# Side-chain replacements in a minibinder against a Bacillus IDEAL domain-containing protein

The target was an IDEAL domain-containing protein from Bacillus.

Target sequence: MKFKIGQSVLISSRGVVGKVVKATHHVSIEKGKELSVIKYKVEVDGLLYAQEFDESLLTYEDKEFRKIKIAEINSLIDQALDTKDKDWFIELNLQRKTLEEGLVE

Starting binder sequence: SKEEIAEELLAEMYDALHEFVDNIDSWSDEQIDEEAAEKKEYFASMKEKAKRLGLSEELFYTAEYFINLIERLRVKGLERNRRERERNQ

The two are predicted to dock like this:
């Protein structure tokens, strides 16, 4: 397994950071070959339920990548301000906070 | 540790920003100006604290960013109140 329970990971498909809360190793046999898939349940601030991702959709968190994502979130915060979307503004700032927590550790 | 202090200050700064956002729609022009000034002073003090204690640069930059956000939110809040007054005339 590439990631540990409690570890911060980047969800590549969404460009957001989450925390691994469960890992499951799925093994199957297809046409006489063994197939192994590792899936992780990842908890993201602002979402009610942890979502499951294949290991290939997650990457190690990198401080430089976090800074890039924060810059993208700042741009979305500008959009939320311009459209007066208060709930989205708050959600974006919660995502921003999660990214910054990894930078100050 | 410095890391623990930094995390606590980070959380406090986000809480302060969210408090301003949650309440601004219910404030008069005078309250908006007063609360914005208070938050800007708070974030300015956080900038100095981060610098003085040698904390993460990210705290300094976030405090600067939030000062800018408070000013933008203040302007938008005053604008919303003006539109409300004009609509009610």
């Amino acid at each position: 397994m590439k990631f540990k329970i409690g570890q911060s990971v980047l969800i590549s498909s969404r460009g957001v950071v989450g925390k691994v809360v469960k890992a499951t190793h799925h093994v199957s046999i297809e046409k006489g070959k063994e197939l192994s898939v590792i899936k992780y349940k990842v908890e993201v601030d602002g979402l009610l339920y942890a979502q499951e991702f294949d290991e290939s959709l997650l990457t190690y968190e990198d401080k430089e990548f976090r800074k890039i994502k924060i810059a993208e979130i700042n741009s979305l915060i500008d959009q939320a301000l311009d459209t007066k979307d208060k709930d989205w503004f708050i959600e974006l700032n919660l995502q921003r906070k999660t990214l910054e927590e990894g930078l100050v550790e | 540790s410095k890391e623990e202090i930094a995390e606590e200050l980070l959380a406090e700064m986000y809480d302060a920003l969210h408090e301003f956002v949650d309440n601004i729609d219910s404030w008069s022009d005078e309250q908006i100006d007063e609360e914005a000034a208070e938050k800007k002073e708070y974030f300015a003090s956080m900038k100095e604290k981060a610098k003085r204690l040698g904390l993460s640069e990210e705290l300094f930059y976030t405090a600067e960013y939030f000062i800018n956000l408070i000013e933008r939110l203040r302007v938008k809040g005053l604008e919303r109140n003006r539109r409300e007054r004009e609509r009610n005339q």

All structures and outcomes below were computed from a model, and none was verified by measurement.

## E to S at position 58

Replacing E with S at position 58 of the starting binder increased predicted affinity. In helix 3, E58 had rested against target L103, with its negative charge near that of target E100. Serine kept the L103 contact and probably helped by removing the repulsion. Elsewhere, binder S56 gained a hydrogen bond to the target's L103 backbone and binder R72 a salt bridge to target D82, while binder T62 lost its hydrogen bond to target R96. This variant became the template, the design on which further replacements were made.

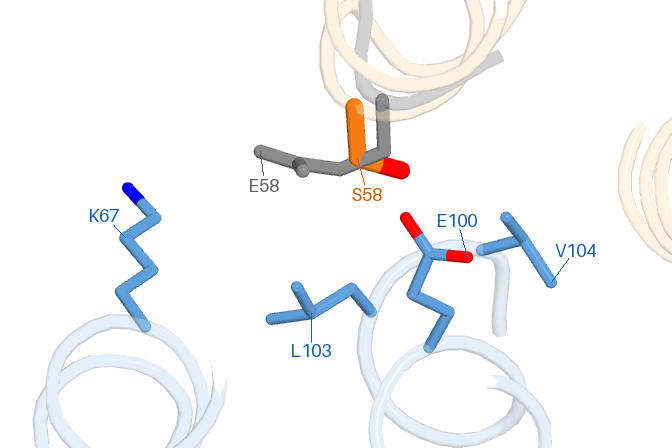
E to S at position 58, with the old side chain in gray, the new in orange, and target K67, E100, L103 and V104 in blue. Here and below, any dashes link polar atoms that lie close in one sampled model; the description keeps to bonds found in a majority of the models.

## K to L at position 76

The variant with K to L at position 76 ranked far worse than the template. K76, in helix 3, had lain against target L81 and hydrogen-bonded to its backbone. A leucine side chain cannot make that bond, which may explain the loss, although the model could not place this variant reliably. Lysine was kept.

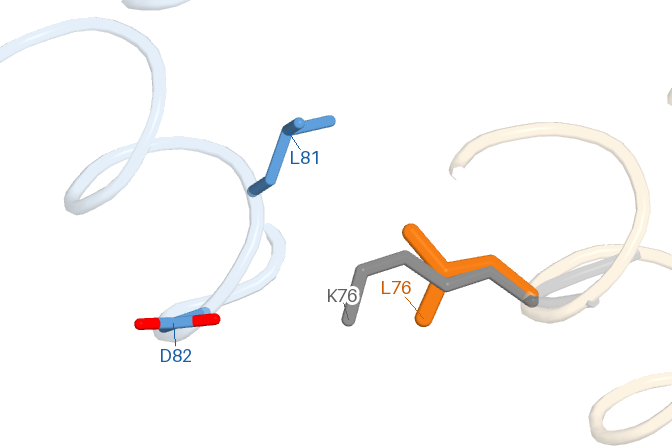
K to L at position 76, overlaid on the template's pose, with target L81 and D82.

## Y to L at position 14

Changing Y to L at position 14 was expected to reduce affinity greatly. From helix 1, the tyrosine had touched target N93, K97 and E100 and formed hydrogen bonds with R96, E100 and the K97 backbone. Leucine retains hydrophobic character but has neither the ring nor the hydroxyl that seemed to suit this polar patch. No dependable complex emerged, and Y14 stayed.

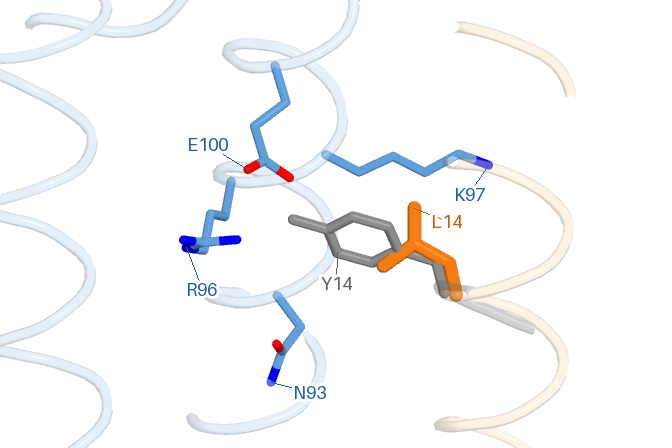
Y to L at position 14, superimposed on the template's pose, with target N93, R96, K97 and E100.

## Y to E at position 65

With Y to E at position 65, the binder underperformed badly in silico. Y65, in helix 3, had leaned on target N74 and R96. An aromatic ring offers a broad surface to such side chains, and the smaller, charged glutamate probably could not substitute for it. The variant's binding mode was uncertain, and the template was retained.

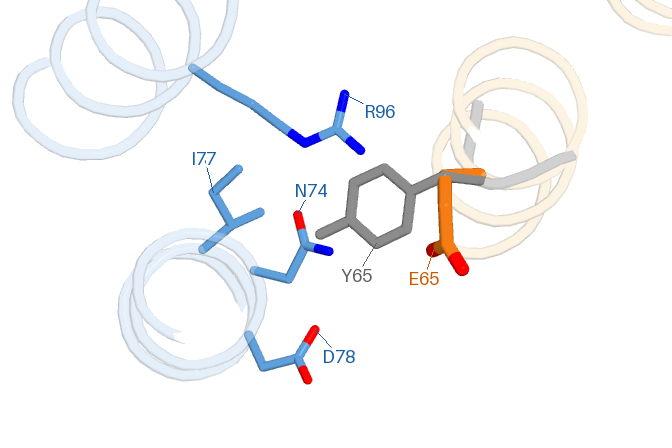
Y to E at position 65, shown in the template's pose beside target N74, I77, D78 and R96.

## L to P at position 59

The replacement of L with P at position 59 came out behind in the prediction and was dropped. L59, near the start of helix 3, had contacted target V104, whereas proline made no consistent contact. Binder L10 also lost touch with target E101, and binder S56 and S58 with target L103, although S58 gained a hydrogen bond to target E100. Lost hydrophobic contact was a likely cause, perhaps compounded by proline's constraint on the backbone.

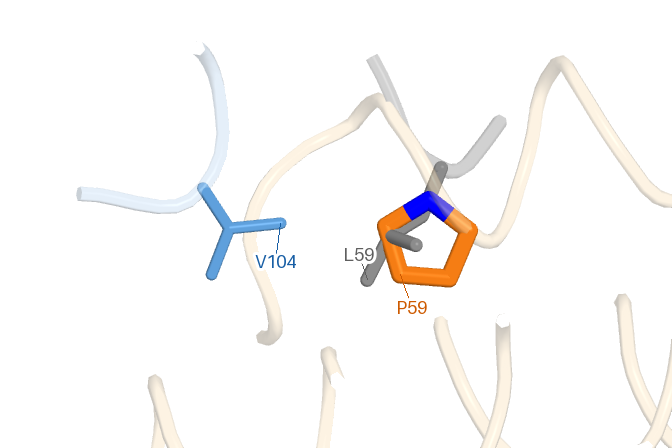
L to P at position 59, with target V104.

## L to E at position 59

Predicted affinity decreased sharply with L to E at position 59. Where leucine had met target V104 with a nonpolar surface, glutamate introduced a charge, and the model found no convincing arrangement for the complex. Together with the proline result, this suggested that the position needed a hydrophobic side chain long enough to reach the valine. L59 remained.

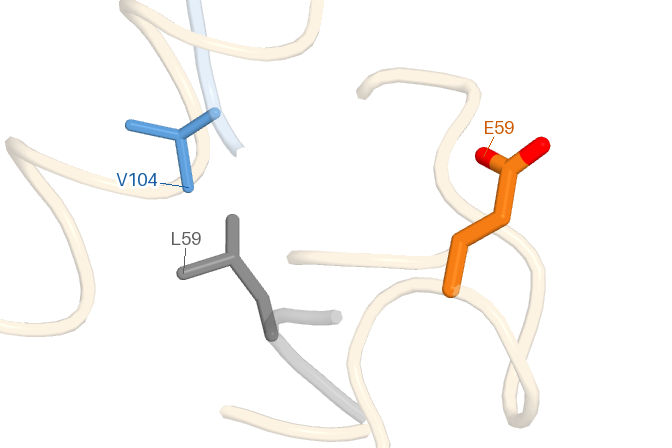
L to E at position 59, overlaid on the template's pose next to target V104.

## D to E at position 22

The variant carrying D to E at position 22 outperformed the template in silico. D22, in helix 1, had only grazed target K86, and the longer glutamate brushed both K86 and I90. Binder Y14 shifted its packing from target E100 to R96, and binder H18 from target L94 to I90. Binder S58 gained a hydrogen bond to target E100, while binder A6 drew away from target V104. The glutamate's own faint contacts did not explain the gain, though these adjustments may have contributed. This variant became the template.

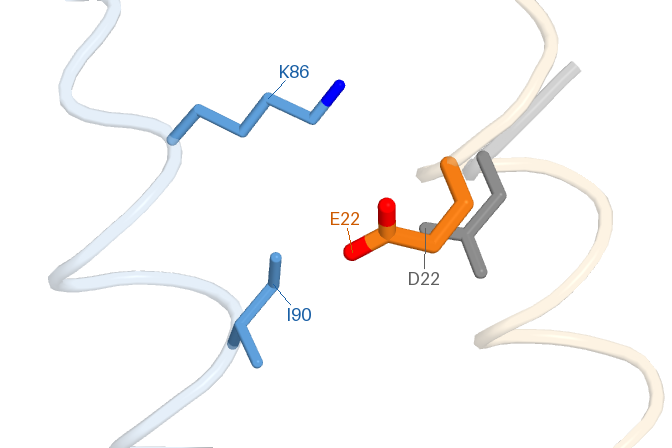
D to E at position 22, with target K86 and I90.

## Y to I at position 14

On the new template, Y to I at position 14 ranked far worse and was discarded. The tyrosine had been hydrogen-bonded to target R96 and E100 while lying against R96 and K97. The isoleucine variant could not be positioned with confidence. As with leucine, an aliphatic side chain apparently could not replace a ring bearing a polar tip.

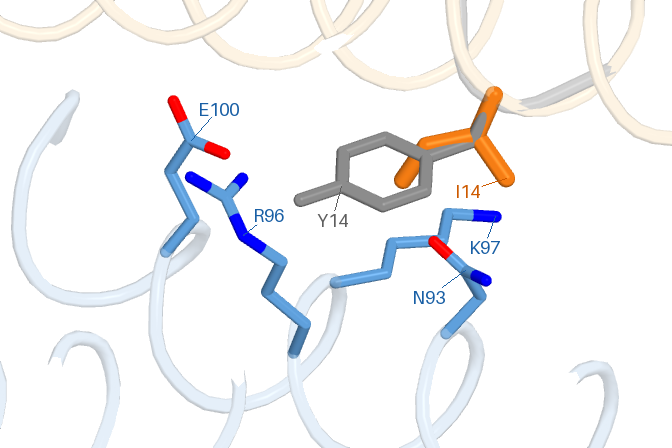
Y to I at position 14, placed in the template's pose among target N93, R96, K97 and E100.

## Y to E at position 65, with E22 present

Repeated on the template containing E22, Y to E at position 65 came out far behind in the prediction. Here Y65 had formed a hydrogen bond to the backbone of target N74, besides touching N74 and R96. A charged glutamate cannot donate a hydrogen bond as tyrosine's hydroxyl can, which may have added to the cost of losing the ring. The complex was poorly defined, and tyrosine was kept.

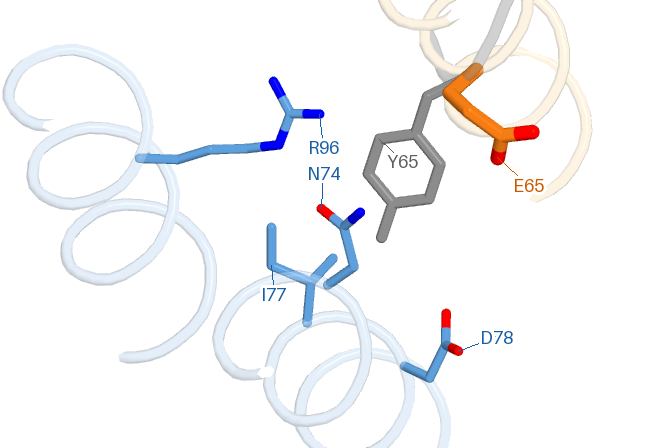
Y to E at position 65, overlaid on the template's pose, with target N74, I77, D78 and R96.

## Y to R at position 65

Exchanging Y for R at position 65 was expected to reduce affinity greatly. Arginine gave up the tyrosine's contacts with target N74 and R96 and instead met target D78 in a salt bridge. The new charge pair apparently did not make up for what the aromatic side chain had supplied, so the template stood.

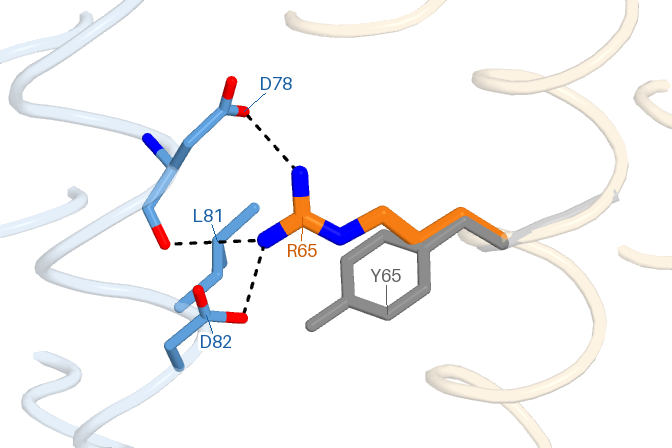
Y to R at position 65, with the template laid onto the variant's pose near target D78, L81 and D82.

## Y to N at position 14

The binder with Y to N at position 14 underperformed by a wide margin in silico and was set aside. No trustworthy complex showed what became of the tyrosine's contacts with target R96, K97 and E100. Asparagine can form hydrogen bonds but is much shorter. Taken with leucine and isoleucine, it suggested that neither polarity nor hydrophobicity sufficed without tyrosine's size and reach.

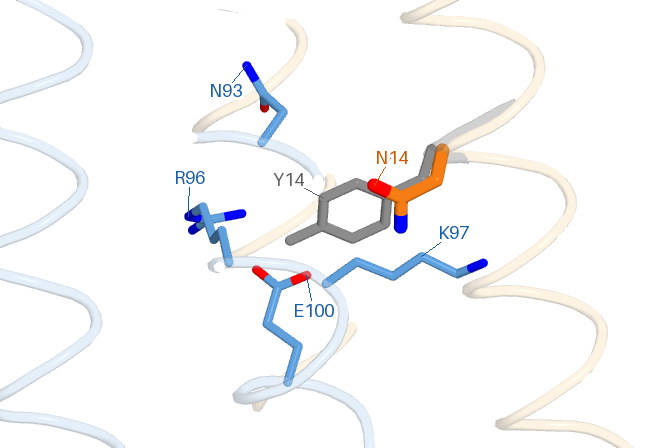
Y to N at position 14, with target N93, R96, K97 and E100.

## R to E at position 72

Predicted affinity decreased steeply on changing R to E at position 72. From helix 3, R72 had formed a salt bridge with target D78 and rested against L81. Reversing the charge would set a carboxylate opposite an acidic residue, probably turning attraction into repulsion. The variant's placement was unresolved, and arginine stayed.

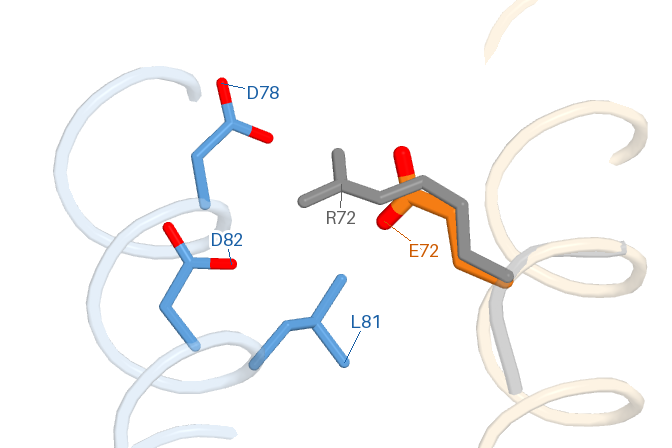
R to E at position 72, superimposed on the template's pose, with target D78, L81 and D82.

## S to P at position 56

The replacement of S with P at position 56 came out ahead in the prediction. Both residues touched target V104 from the loop leading into helix 3, so the contacts alone did not account for the difference. Proline's compact ring may have steadied the loop or fitted the valine more closely. P56 joined S58 and E22 in the template.

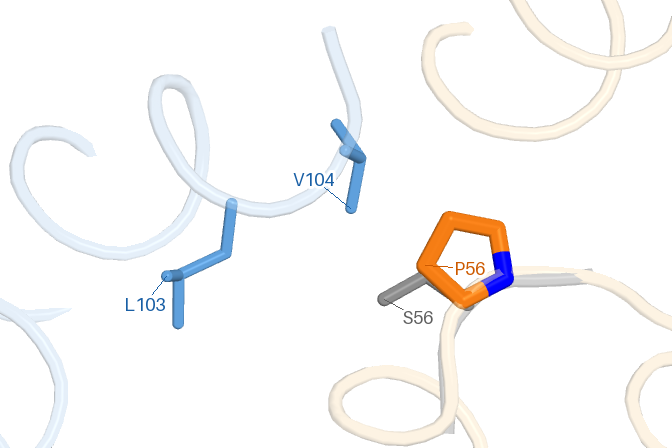
S to P at position 56, with target L103 and V104.

## Y to E at position 65, with P56 present

On the template containing P56, Y to E at position 65 again ranked far worse and was not kept. The tyrosine had now been lying against target N74 and I77, still hydrogen-bonded to the N74 backbone. Glutamate gave no credible binding arrangement. The same result on successive templates strengthened the inference that the tyrosine itself mattered.

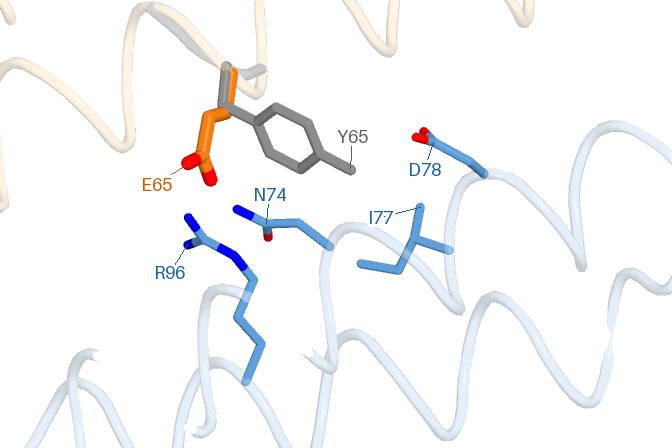
Y to E at position 65, set in the template's pose beside target N74, I77, D78 and R96.

## T to I at position 62

Changing T to I at position 62 caused a large decrease in predicted affinity. T62, in helix 3, had hydrogen-bonded to target R96 and E100 and nestled against the latter. Isoleucine still touched E100 but lacked the hydroxyl for those bonds. Binder S58 also lost its hold on target E100, and binder Y14 shifted from target R96 toward N93 and the K97 backbone. A larger nonpolar group seemed to disrupt this polar network, and threonine was retained.

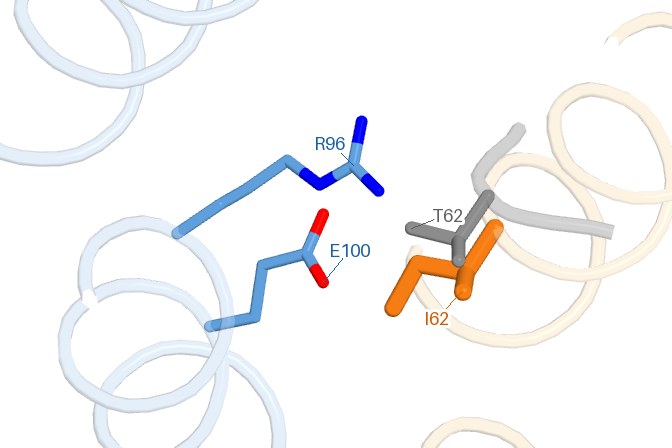
T to I at position 62, with target R96 and E100.

## A to L at position 6

The variant with A to L at position 6 fell far behind in the prediction. A6, in helix 1, had scarcely reached target V104, and leucine made fuller contact. However, binder L59 lost target V104, binder L10 lost target E101, and binder S58 lost its hydrogen bond to target E100, while binder Y14 and H18 picked up target N93. The added bulk may have displaced more useful contacts. Alanine remained.

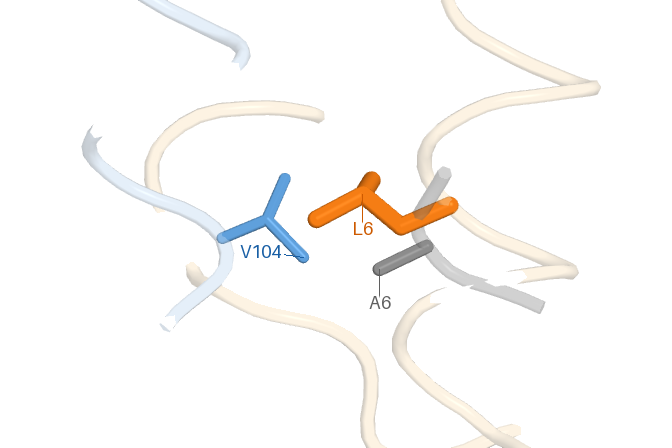
A to L at position 6, with target V104.

## P to M at position 56

Replacing P with M at position 56 was expected to reduce affinity. Methionine preserved the loop's contact with target V104, and binder A6 moved against that valine too, but the hydrogen bond from binder S58 to target E100 disappeared. Since both serine and methionine ranked below proline, backbone restraint plausibly mattered more than hydrophobic bulk. Proline was kept.

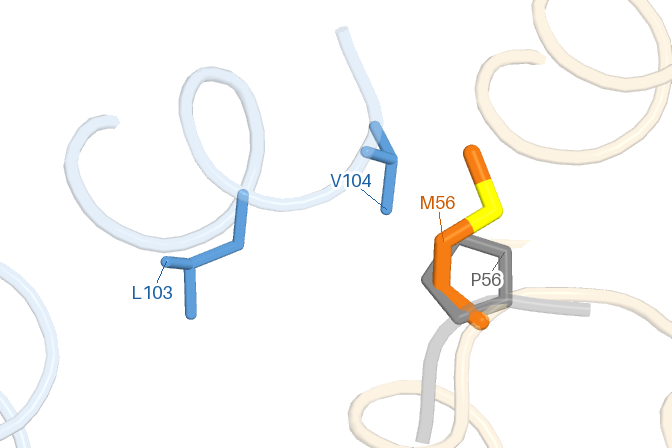
P to M at position 56, with target L103 and V104.

## T to D at position 62

With T to D at position 62, the binder underperformed severely in silico. It adopted a different pose, in which aspartate formed a salt bridge with target K97 in place of threonine's hydrogen bonds to target R96 and E100. Repulsion from E100 may have driven the move. Alongside the isoleucine result, this pointed to a need for a small, neutral, polar side chain. The template was unchanged.

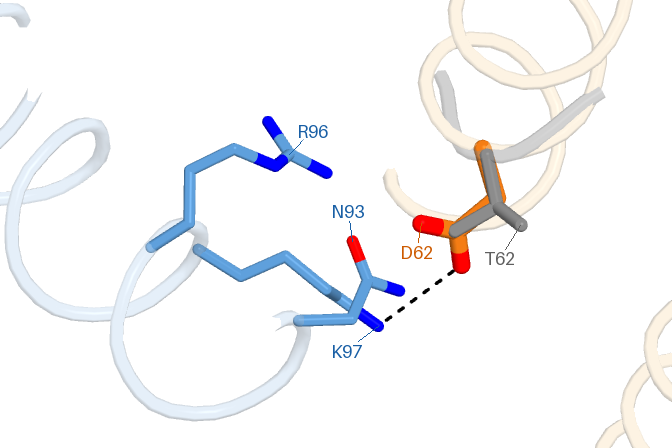
T to D at position 62, with the template laid onto the variant's pose near target N93, R96 and K97.

## The final design

The best design combined E to S at position 58, D to E at position 22 and S to P at position 56. It ranked far better than the starting binder, and its interface was predicted with confidence.

Final binder sequence: SKEEIAEELLAEMYDALHEFVENIDSWSDEQIDEEAAEKKEYFASMKEKAKRLGLPESLFYTAEYFINLIERLRVKGLERNRRERERNQ

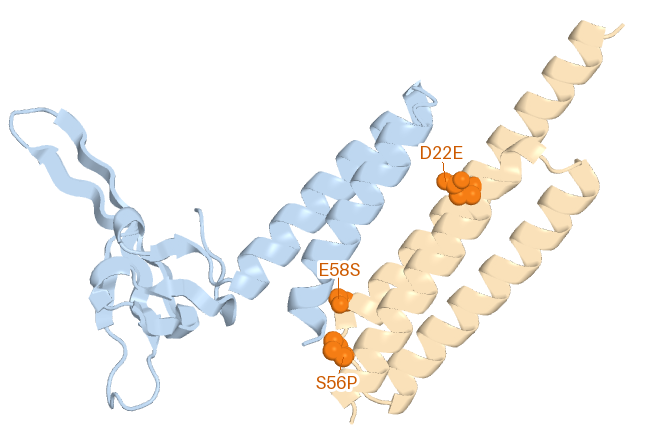
The whole final complex, with the target in pale blue, the binder in pale orange and the side chains that differ from the start as orange spheres.

## What this target wants from a binder

The predictions favored an interface carried by binder helices 1 and 3. Around target R96 and E100, they preferred neutral hydrogen-bonding side chains: tyrosine at binder position 14, threonine at 62 and serine at 58. Along helix 3, they favored tyrosine at 65 against target N74 and I77, arginine at 72 opposite target D78, and lysine at 76 reaching the backbone of target L81.

Near target V104, the preferred binder residues were a hydrophobic leucine at 59, a rigid proline at 56 and a small alanine at 6. Glutamate ranked above aspartate at the peripheral position 22. Binder V21 also sat against target K86, F89 and I90, and binder D25 paired with that lysine, but neither position was varied.

The predictions disfavored acidic residues at binder positions 58, 59, 62, 65 and 72, loss of either interface tyrosine, aliphatic replacements at 62 and 76, proline at 59 and extra bulk at 6. A new salt bridge or hydrophobic contact did not improve the ranking when it came at the expense of the favored interactions.